The target is a DUF995 domain-containing protein from Paracoccaceae, or possibly one domain of it: MRYFCAVLAMMAGPAFSDEWAALDGLEVAAALTDRTVDYEGAWQRFNASGTTLYNAGVDSWGTWAVRGSKYCSQWPPNSAWACFDVDLKVDGSAVRFRGQGADVTVGVYRSTQ

The starting binder is an antibody Fv: VH: EVKLEESGGGLVQPGGSMKLSCVASGFFGGFINMNWVRQSPEKGLEWVAEISDMPPGRVTYYAESVKGRFTISSDKSKRSVYLQMNNLRAEDTGIYFCSLIVNYYGYWGQGTLVTVSS VL: QAVVTQESALTTSPGETVTLTCRSSTGAISEENYINWVQEKPDHLFTGLIGGGNKRNPGVPARFSGSLIGDKAALTITGAQTDDEAIYFCALYLGVHIVFGGGTKLTVL

A model of the two together, with the target as the first chain:
């Protein structure tokens, strides 16, 4: 459901405070472009140029793109592209990437201050 | 210094199962691509499986010869990678090495021997 | 299935420059194949030499260098030493797969 809040807004409850909304391709681009997210022990920046910087103590550069409704990236020396479904937390604080099987990673938006 | 130590090899009958382990120690950061590679007199070095960091997640890849029979997995908290090998065949016999790629640099363990024989 | 081909054996002398090559059946080797070079010494002792085509592993002597020459990848040993006698493998990414060459046995006499 793209917008579940219209039906549930009449209840005015907290039922959706911990929920995730699946993103389409334009929404994925908007959620990630020029943003930085924090992971456990790492962080990642998604540049509008199509480059992406991942840091887990050491900088690693890759290339990212939106393909269909997915976030995709390529990280040398592996020439393959890996793609992930992306959800946005309803409160806007975080994104969630869903990969193969149970591979789920939450990135919390970094404070700009 | 990065060090890798494989274990779990031994003698097994065709159709059997075995699980290999590799423990990594030492300082390494950045991307971690962990591989199983085997060596046999008949085929030389043959890549078997990879579990790669593909931020923000991880991805697995398999050689066609082992797909569906072997499963690579990892335990980040134990700095370990595993190879579950099922339905083993005589041609799976070899020395199995754990290999780690960190920032393009390849590191190798000492190997563990797997013998598949009746 | 892709095949990666190396010279089966080469002989050199101490102080000489020797070049080992690596060729792919799928076409010209490029930077996107991220060539690795690995040395095997007796009792299956493997040491990574070159990664990412031309990046020398920490601690590897400067006499080892990796490059692309024409359609092939090359490992050059400038000023070979007797201790360089070993088997040398190249490995390259071909899509999602890693393919090893058959290895070159280098003799230093």
């Amino acid at each position: 459901m793209r917008y579940f809040c219209a039906v549930l807004a009449m209840m005015a409850g907290p039922a959706f405070s911990d929920e995730w909304a699946a993103l389409d391709g334009l929404e994925v681009a908007a959620a990630l472009t020029d943003r930085t997210v924090d992971y456990e022990g790492a962080w990642q920046r998604f540049n509008a140029s199509g480059t992406t910087l991942y840091n887990a103590g050491v900088d690693s550069w890759g290339t990212w793109a939106v393909r269909g409704s997915k976030y995709c990236s390529q990280w040398p020396p592996n020439s393959a592209w890996a793609c992930f479904d992306v959800d946005l937390k309803v409160d806007g604080s975080a994104v969630r990437f869903r990969g193969q099987g149970a591979d789920v990673t939450v990135g919390v938006y970094r404070s700009t201050q | 210094e990065v060090k890798l130590e494989e274990s779990g090899g031994g003698l097994v009958q065709p159709g059997g199962s075995m699980k290999l382990s590799c423990v990594a120690s030492g300082f390494f950061g950045g991307f971690i691509n962990m591989n199983w590679v085997r060596q046999s007199p008949e085929k030389g070095l043959e890549w078997v499986a990879e579990i790669s960091d593909m931020p923000p997640g991880r991805v697995t890849y398999y050689a066609e010869s082992v797909k569906g029979r072997f499963t690579i997995s990892s335990d980040k908290s134990k700095r370990s990678v595993y190879l579950q090998m099922n339905n083993l065949r005589a041609e799976d016999t070899g020395i199995y090495f754990c290999s780690l790629i960190v920032n393009y640099y390849g590191y190798w363990g000492q190997g563990t021997l797997v013998t598949v024989s009746s | 299935q892709a095949v990666v081909t190396q010279e089966s054996a080469l002989t050199t002398s101490p102080g000489e420059t020797v070049t080992l090559t690596c060729r792919s059946s799928t076409g010209a080797i490029s930077e996107e194949n991220y060539i690795n070079w690995v040395q095997e010494k007796p009792d299956h002792l493997f040491t990574g030499l070159i990664g990412g085509g031309n990046k020398r592993n920490p601690g590897v002597p400067a006499r080892f260098s990796g490059s692309l020459i024409g359609d092939k990848a090359a490992l050059t040993i400038t000023g070979a030493q007797t201790d360089d006698e070993a088997i040398y493998f190249c490995a390259l990414y071909l899509g999602v797969h890693i393919v090893f060459g058959g290895g070159t046995k280098l003799t230093v006499l």

The site combines a strand surface rich in aromatic residues, including Tyr39, Tyr54, Tyr71, Phe84 and Phe97, with a loop running from Trp75 through Pro76, Pro77, Asn78 and Ser79 to Ala80. Target residues carry no prefix, while H: and L: mark the binder's heavy and light chains, each numbered sequentially. All structures and effects described here are computed, and none has been confirmed by experiment. Each variant is made from the baseline, the best design up to that point.

The first variant, H:P56H, replaces a CDR-H2 proline that nestles among Tyr39, Tyr71, Phe84, Phe97 and Thr105, with a backbone hydrogen bond to Thr105. In comparison to the baseline, it shows a predicted loss of affinity. No reliable bound structure emerges, so the cause is uncertain, but a larger, polar histidine may be ill suited to this aromatic pocket.

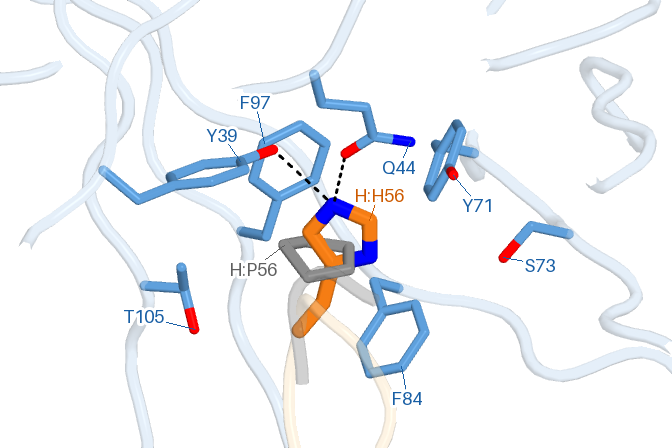
H:P56H near Tyr71, Phe84, Phe97 and Thr105, with the old side chain gray, the new one orange and target residues blue. These views use one predicted model apiece and draw its polar contacts as dashes; only those that persist from model to model count as bonds in the text.

L:G95L adds a side chain to a CDR-L3 glycine whose backbone hydrogen-bonds to Ser79. Following this change, the binder is expected to bind about as strongly as before, and the baseline stands. Leucine keeps the bond and adds no contact, as befits an interaction made by the main chain.

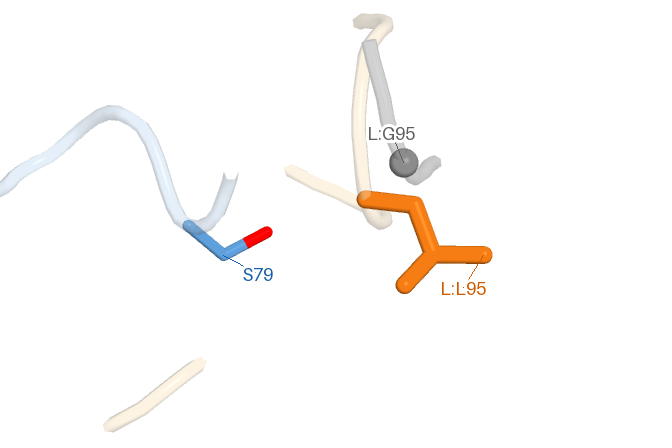
L:G95L beside Ser79.

L:Y34W enlarges the CDR-L1 aromatic that rests against Pro76 and Pro77. The predicted call is better, and the variant becomes the baseline. Tryptophan meets the same prolines, and its broader ring probably covers them more fully. The surroundings shift too: H:Asn33 gains hydrogen bonds to the backbone of Trp75 and Pro76, and L:Gly95 bonds backbone to backbone with Ser79, while H:Tyr104 leaves the prolines and L:Tyr93 leaves Asn78.

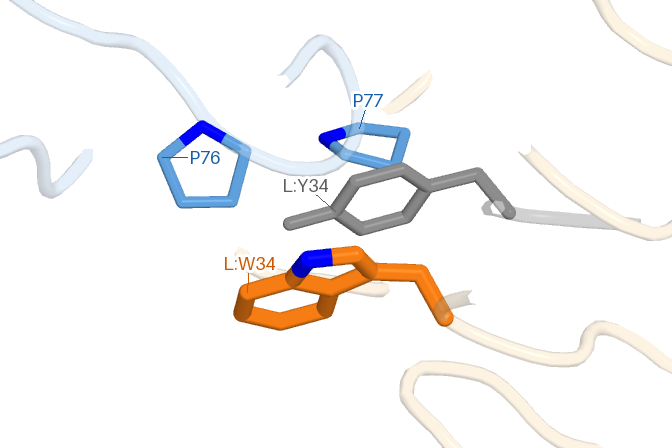
L:Y34W with Pro76 and Pro77.

H:S52Q lengthens a CDR-H2 serine that has no consistent contact with the target. The binder carrying it shows a computed gain in affinity over the baseline, and the change is carried forward. Glutamine just reaches Trp75 and Asn78, while H:Arg58 loses its backbone hydrogen bond to Asp103. A longer polar side chain may help fill the space beside the target loop, though such light contact explains the gain only in part.

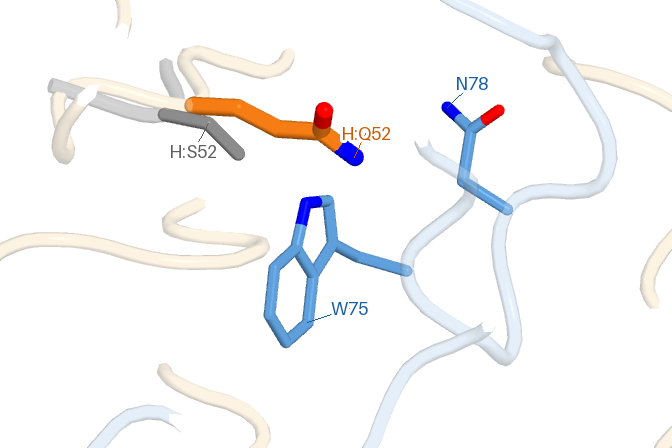
H:S52Q with Trp75 and Asn78.

H:I32G removes a CDR-H1 side chain that lies against Tyr54 and Trp75. Following this change, the binder is predicted to bind more weakly, and it is set aside. Glycine makes no lasting contact, and H:Glu50 and H:Pro55 lose touch with Asn78 and Thr105, respectively, although a few contacts form elsewhere. Lost nonpolar cover for the aromatic rings and a more flexible loop are both plausible causes.

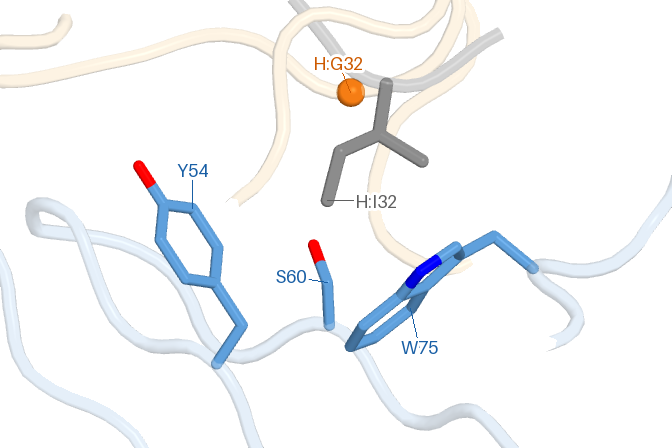
H:I32G near Tyr54, Ser60 and Trp75.

H:P56L returns to the proline, which in this baseline touches Tyr71, Phe84 and Phe97 and hydrogen-bonds through its backbone to Thr105. The computed call is far worse. Leucine reaches the same aromatic rings, but the hydrogen bond disappears, as does the contact of neighboring H:Pro55 with Thr105. Hydrophobicity alone seems insufficient here; proline's compact ring probably also sets the shape of the loop.

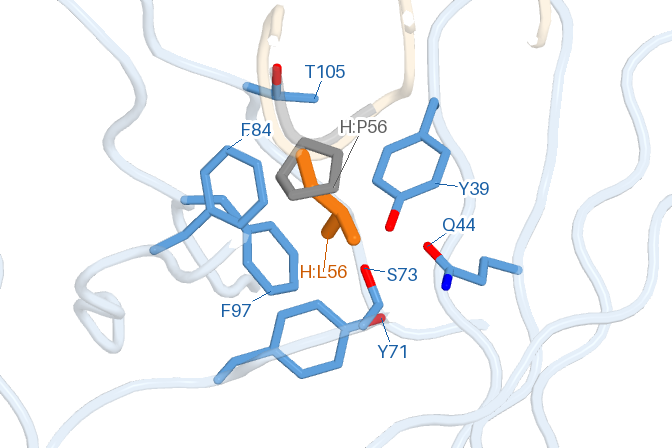
H:P56L among Tyr71, Phe84, Phe97 and Thr105.

H:N33S shortens the CDR-H1 asparagine that hydrogen-bonds to the backbone of Pro76. Relative to the baseline, the variant shows a modelled loss of affinity and is not kept. Serine has no stable contact with the target, and H:Ile32 parts from Trp75 amid other small rearrangements. Although still polar, serine is probably too short to reach the loop's main chain.

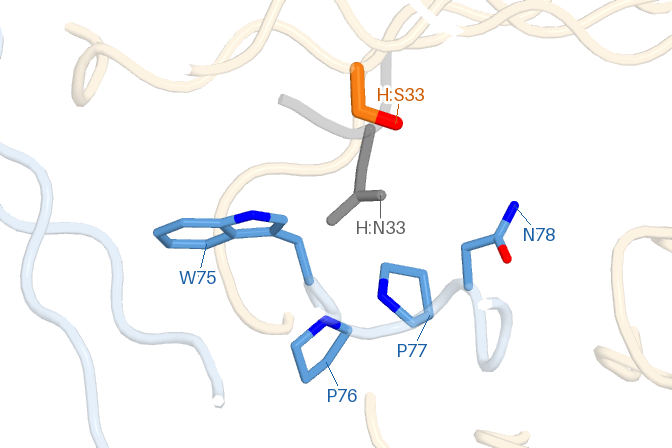
H:N33S beside the loop from Trp75 to Asn78.

L:Y93P exchanges a CDR-L3 tyrosine that leans on Pro77. With this change, the binder is expected to bind about as strongly as before, so tyrosine stays. Proline preserves the Pro77 contact, and elsewhere H:Phe28 comes to touch Gly41. A smaller nonpolar ring can apparently stand in for the aromatic one.

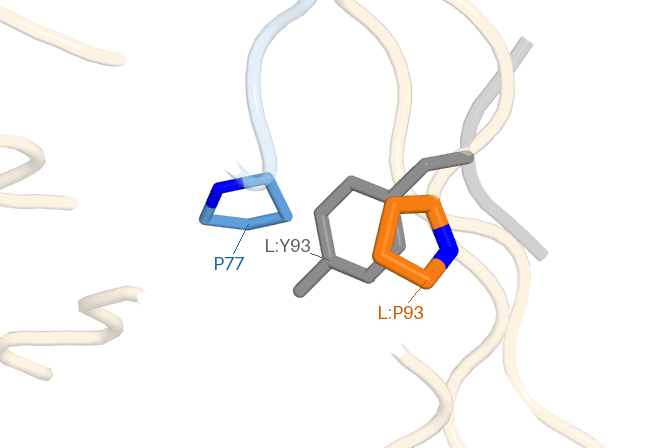
L:Y93P next to Pro77.

H:M54I alters a CDR-H2 methionine in contact with the target's Tyr54 and Trp75. The predicted call is worse, and methionine is retained. Isoleucine touches both rings, yet H:Ile32 loses Trp75, H:Glu50 loses Asn78 and L:Gly95 loses its backbone-to-backbone bond with Ser79, while H:Tyr61 gains Asn78. A side chain branched close to the backbone may adapt less readily than flexible methionine, unsettling its neighbors.

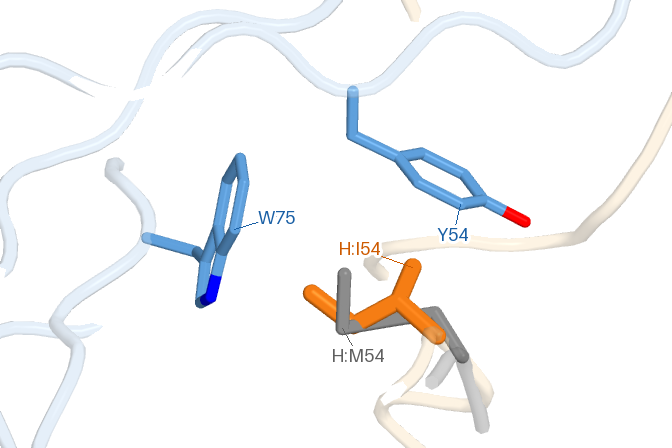
H:M54I with Tyr54 and Trp75.

H:F31V shrinks a CDR-H1 phenylalanine that touched Tyr54, Ser60 and Trp75 in the starting design but has no persistent contact in the current baseline. The binder carrying it shows a predicted gain in affinity and becomes the new baseline. Valine settles against all of those residues and adds a backbone hydrogen bond to Ser60. H:Gln52 now bonds to the backbone of Trp75, and H:Pro55 gains Gln44 and Trp75, while H:Ile32 gives up its aromatic contacts and H:Asn33 its bond to Pro76. The smaller side chain seems to let the heavy-chain loops seat differently, with valine taking over the role of H:Ile32.

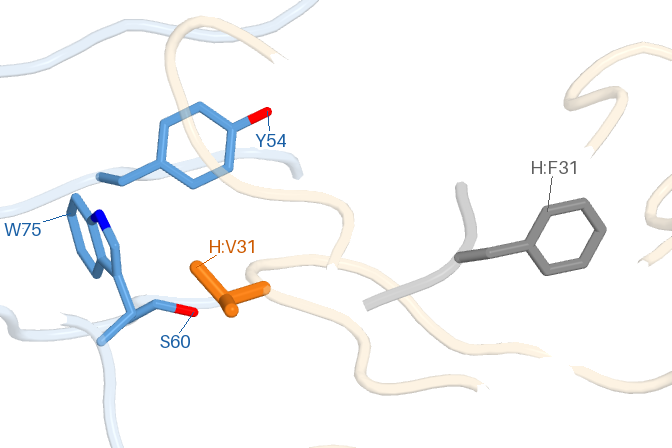
H:F31V with Tyr54, Ser60 and Trp75, the old binder laid onto the new pose.

H:P56F puts an aromatic ring in place of the proline, which now contacts Tyr71, Phe84, Phe97 and Thr105 and keeps its backbone bond to Thr105. Following this change, the binder is predicted to bind much more weakly. Phenylalanine touches all these residues and Tyr39 too, but the hydrogen bond is gone, H:Val31 loses Tyr54 and H:Pro55 loses Gln44. As with histidine and leucine, extra bulk and the loss of proline's backbone constraint probably spoil the fit, so proline remains.

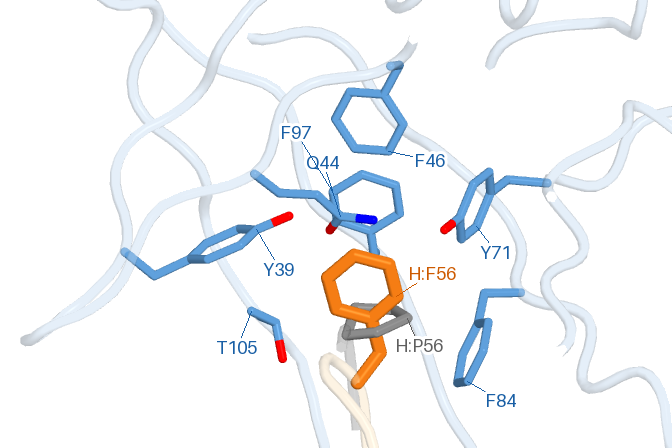
H:P56F among Tyr39, Tyr71, Phe84, Phe97 and Thr105.

H:G29A adds a methyl group to a CDR-H1 glycine that only grazes Ala56 and Val58. The computed call is no real difference, leaving the baseline as it is. Alanine brushes the same residues, and H:Val31 loses contact with Tyr54. There appears to be room for a methyl group, but little for it to gain.

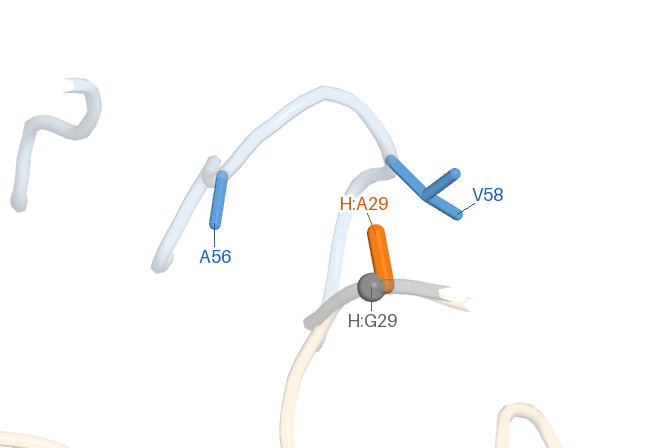
H:G29A near Ala56 and Val58.

L:V96T introduces a hydroxyl at the CDR-L3 valine that sits against Ala80. In comparison to the baseline, the variant shows essentially no change in predicted affinity and is not adopted. Threonine, nearly the same shape as valine, keeps the contact, suggesting that this spot tolerates some polarity.

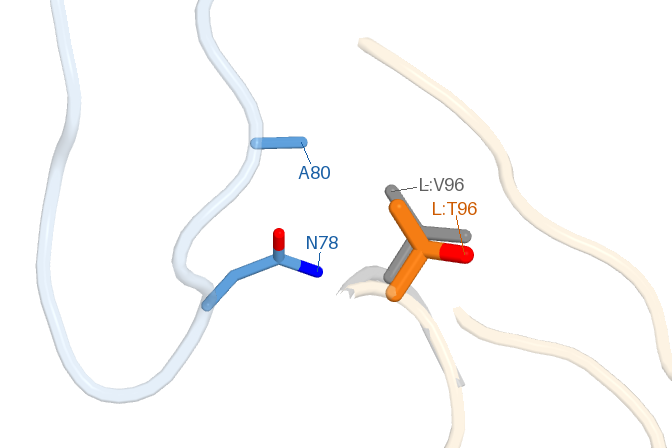
L:V96T near Asn78 and Ala80.

L:G95N places a polar side chain on the glycine whose backbone bonds to Ser79. Following this change, modelled binding is about as strong as before, and glycine stays. Asparagine retains the bond and also pairs backbone to backbone with Ser79. As with leucine, the interaction belongs to the main chain, so the side chain seems to matter little.

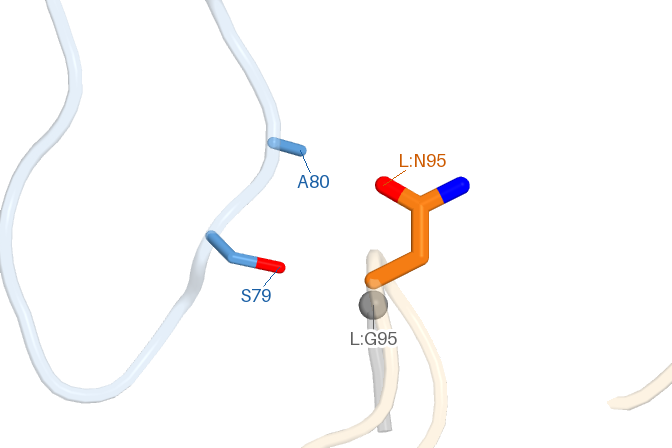
L:G95N beside Ser79 and Ala80.

H:G30K brings a long, charged side chain to a CDR-H1 glycine that skims Tyr54, Ala56, Val58 and Ser60. The predicted call is far worse, and the baseline holds. Lysine contacts only Val58, and H:Gln52 loses its hydrogen bond to Trp75. The loop probably passes too close to the target here to accommodate the added bulk.

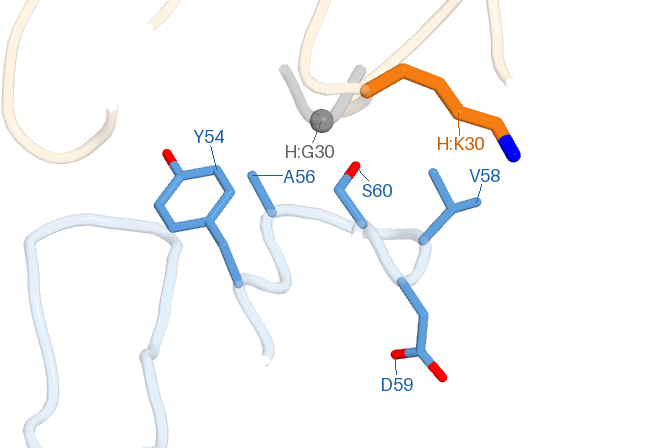
H:G30K near Tyr54, Ala56, Val58 and Ser60.

L:Y93D substitutes an acid for the tyrosine, which in this baseline touches both Pro77 and Asn78. The binder carrying it shows a large predicted loss of affinity and is dropped. Its placement on the target is too uncertain to read contacts from. Since proline was tolerated, the likely problem is a charged group where Pro77 offers only a nonpolar surface, more than the loss of aromaticity.

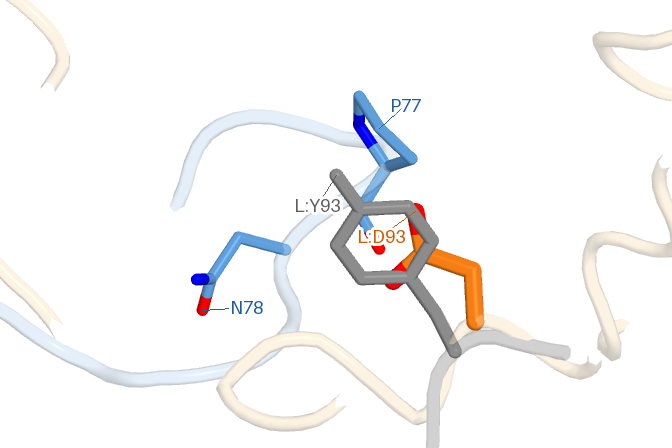
L:Y93D with Pro77 and Asn78, the variant laid onto the earlier design's pose.

H:G30A makes the smallest possible addition to the glycine lying lightly against Tyr54, Ala56, Val58 and Ser60. Following this change, the binder is expected to bind much more weakly, so glycine is kept. Alanine grazes only Tyr54 and Ala56, H:Val31 loses its bond to Ser60, and H:Pro55 and H:Pro56 lose packing with Trp75 and Thr105, respectively. Because a neutral methyl group is costly just as lysine is, the position probably needs either glycine's lack of bulk or a backbone conformation that glycine adopts most easily.

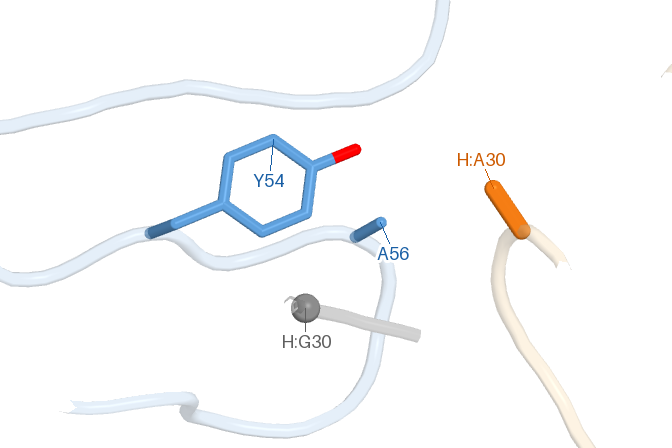
H:G30A with Tyr54 and Ala56, the old binder laid onto the new pose.

The best design overall carries L:Y34W/H:S52Q/H:F31V. It is predicted to bind far better than the starting antibody, and its interface is modelled with confidence: VH: EVKLEESGGGLVQPGGSMKLSCVASGFFGGVINMNWVRQSPEKGLEWVAEIQDMPPGRVTYYAESVKGRFTISSDKSKRSVYLQMNNLRAEDTGIYFCSLIVNYYGYWGQGTLVTVSS VL: QAVVTQESALTTSPGETVTLTCRSSTGAISEENWINWVQEKPDHLFTGLIGGGNKRNPGVPARFSGSLIGDKAALTITGAQTDDEAIYFCALYLGVHIVFGGGTKLTVL

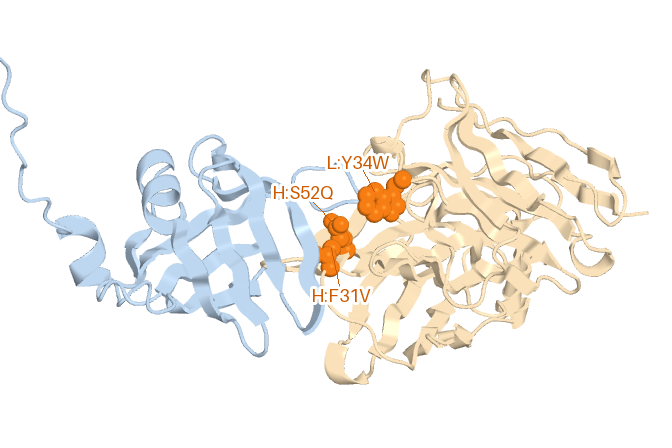
The final complex, with the target pale blue, the binder pale orange and the side chains that differ from the start as orange spheres.

On the target's strands, the predictions favor a close fit by compact residues. H:Pro56 occupies the pocket formed by Tyr71, Phe84, Phe97 and Thr105, with H:Pro55 beside it and flexible H:Met54 against Trp75 and Phe84. A small nonpolar side chain, H:Val31, suits the patch of Tyr54, Ser60 and Trp75, and H:Gly30 is best left without one.

Along the target's loop, they favor nonpolar rings against the prolines, with broad L:Trp34 over Pro76 and Pro77 and tyrosine or proline at L:93, together with a polar side chain long enough to reach the Trp75 backbone, as H:Gln52 does. H:29, L:95 and L:96 accept the substitutions tried without clear benefit. The changes to avoid, by these predictions, are larger residues at H:30 or H:56, isoleucine at H:54 and an acid at L:93, along with trimming H:Ile32 or H:Asn33, although those two were tested only before H:F31V rearranged their contacts.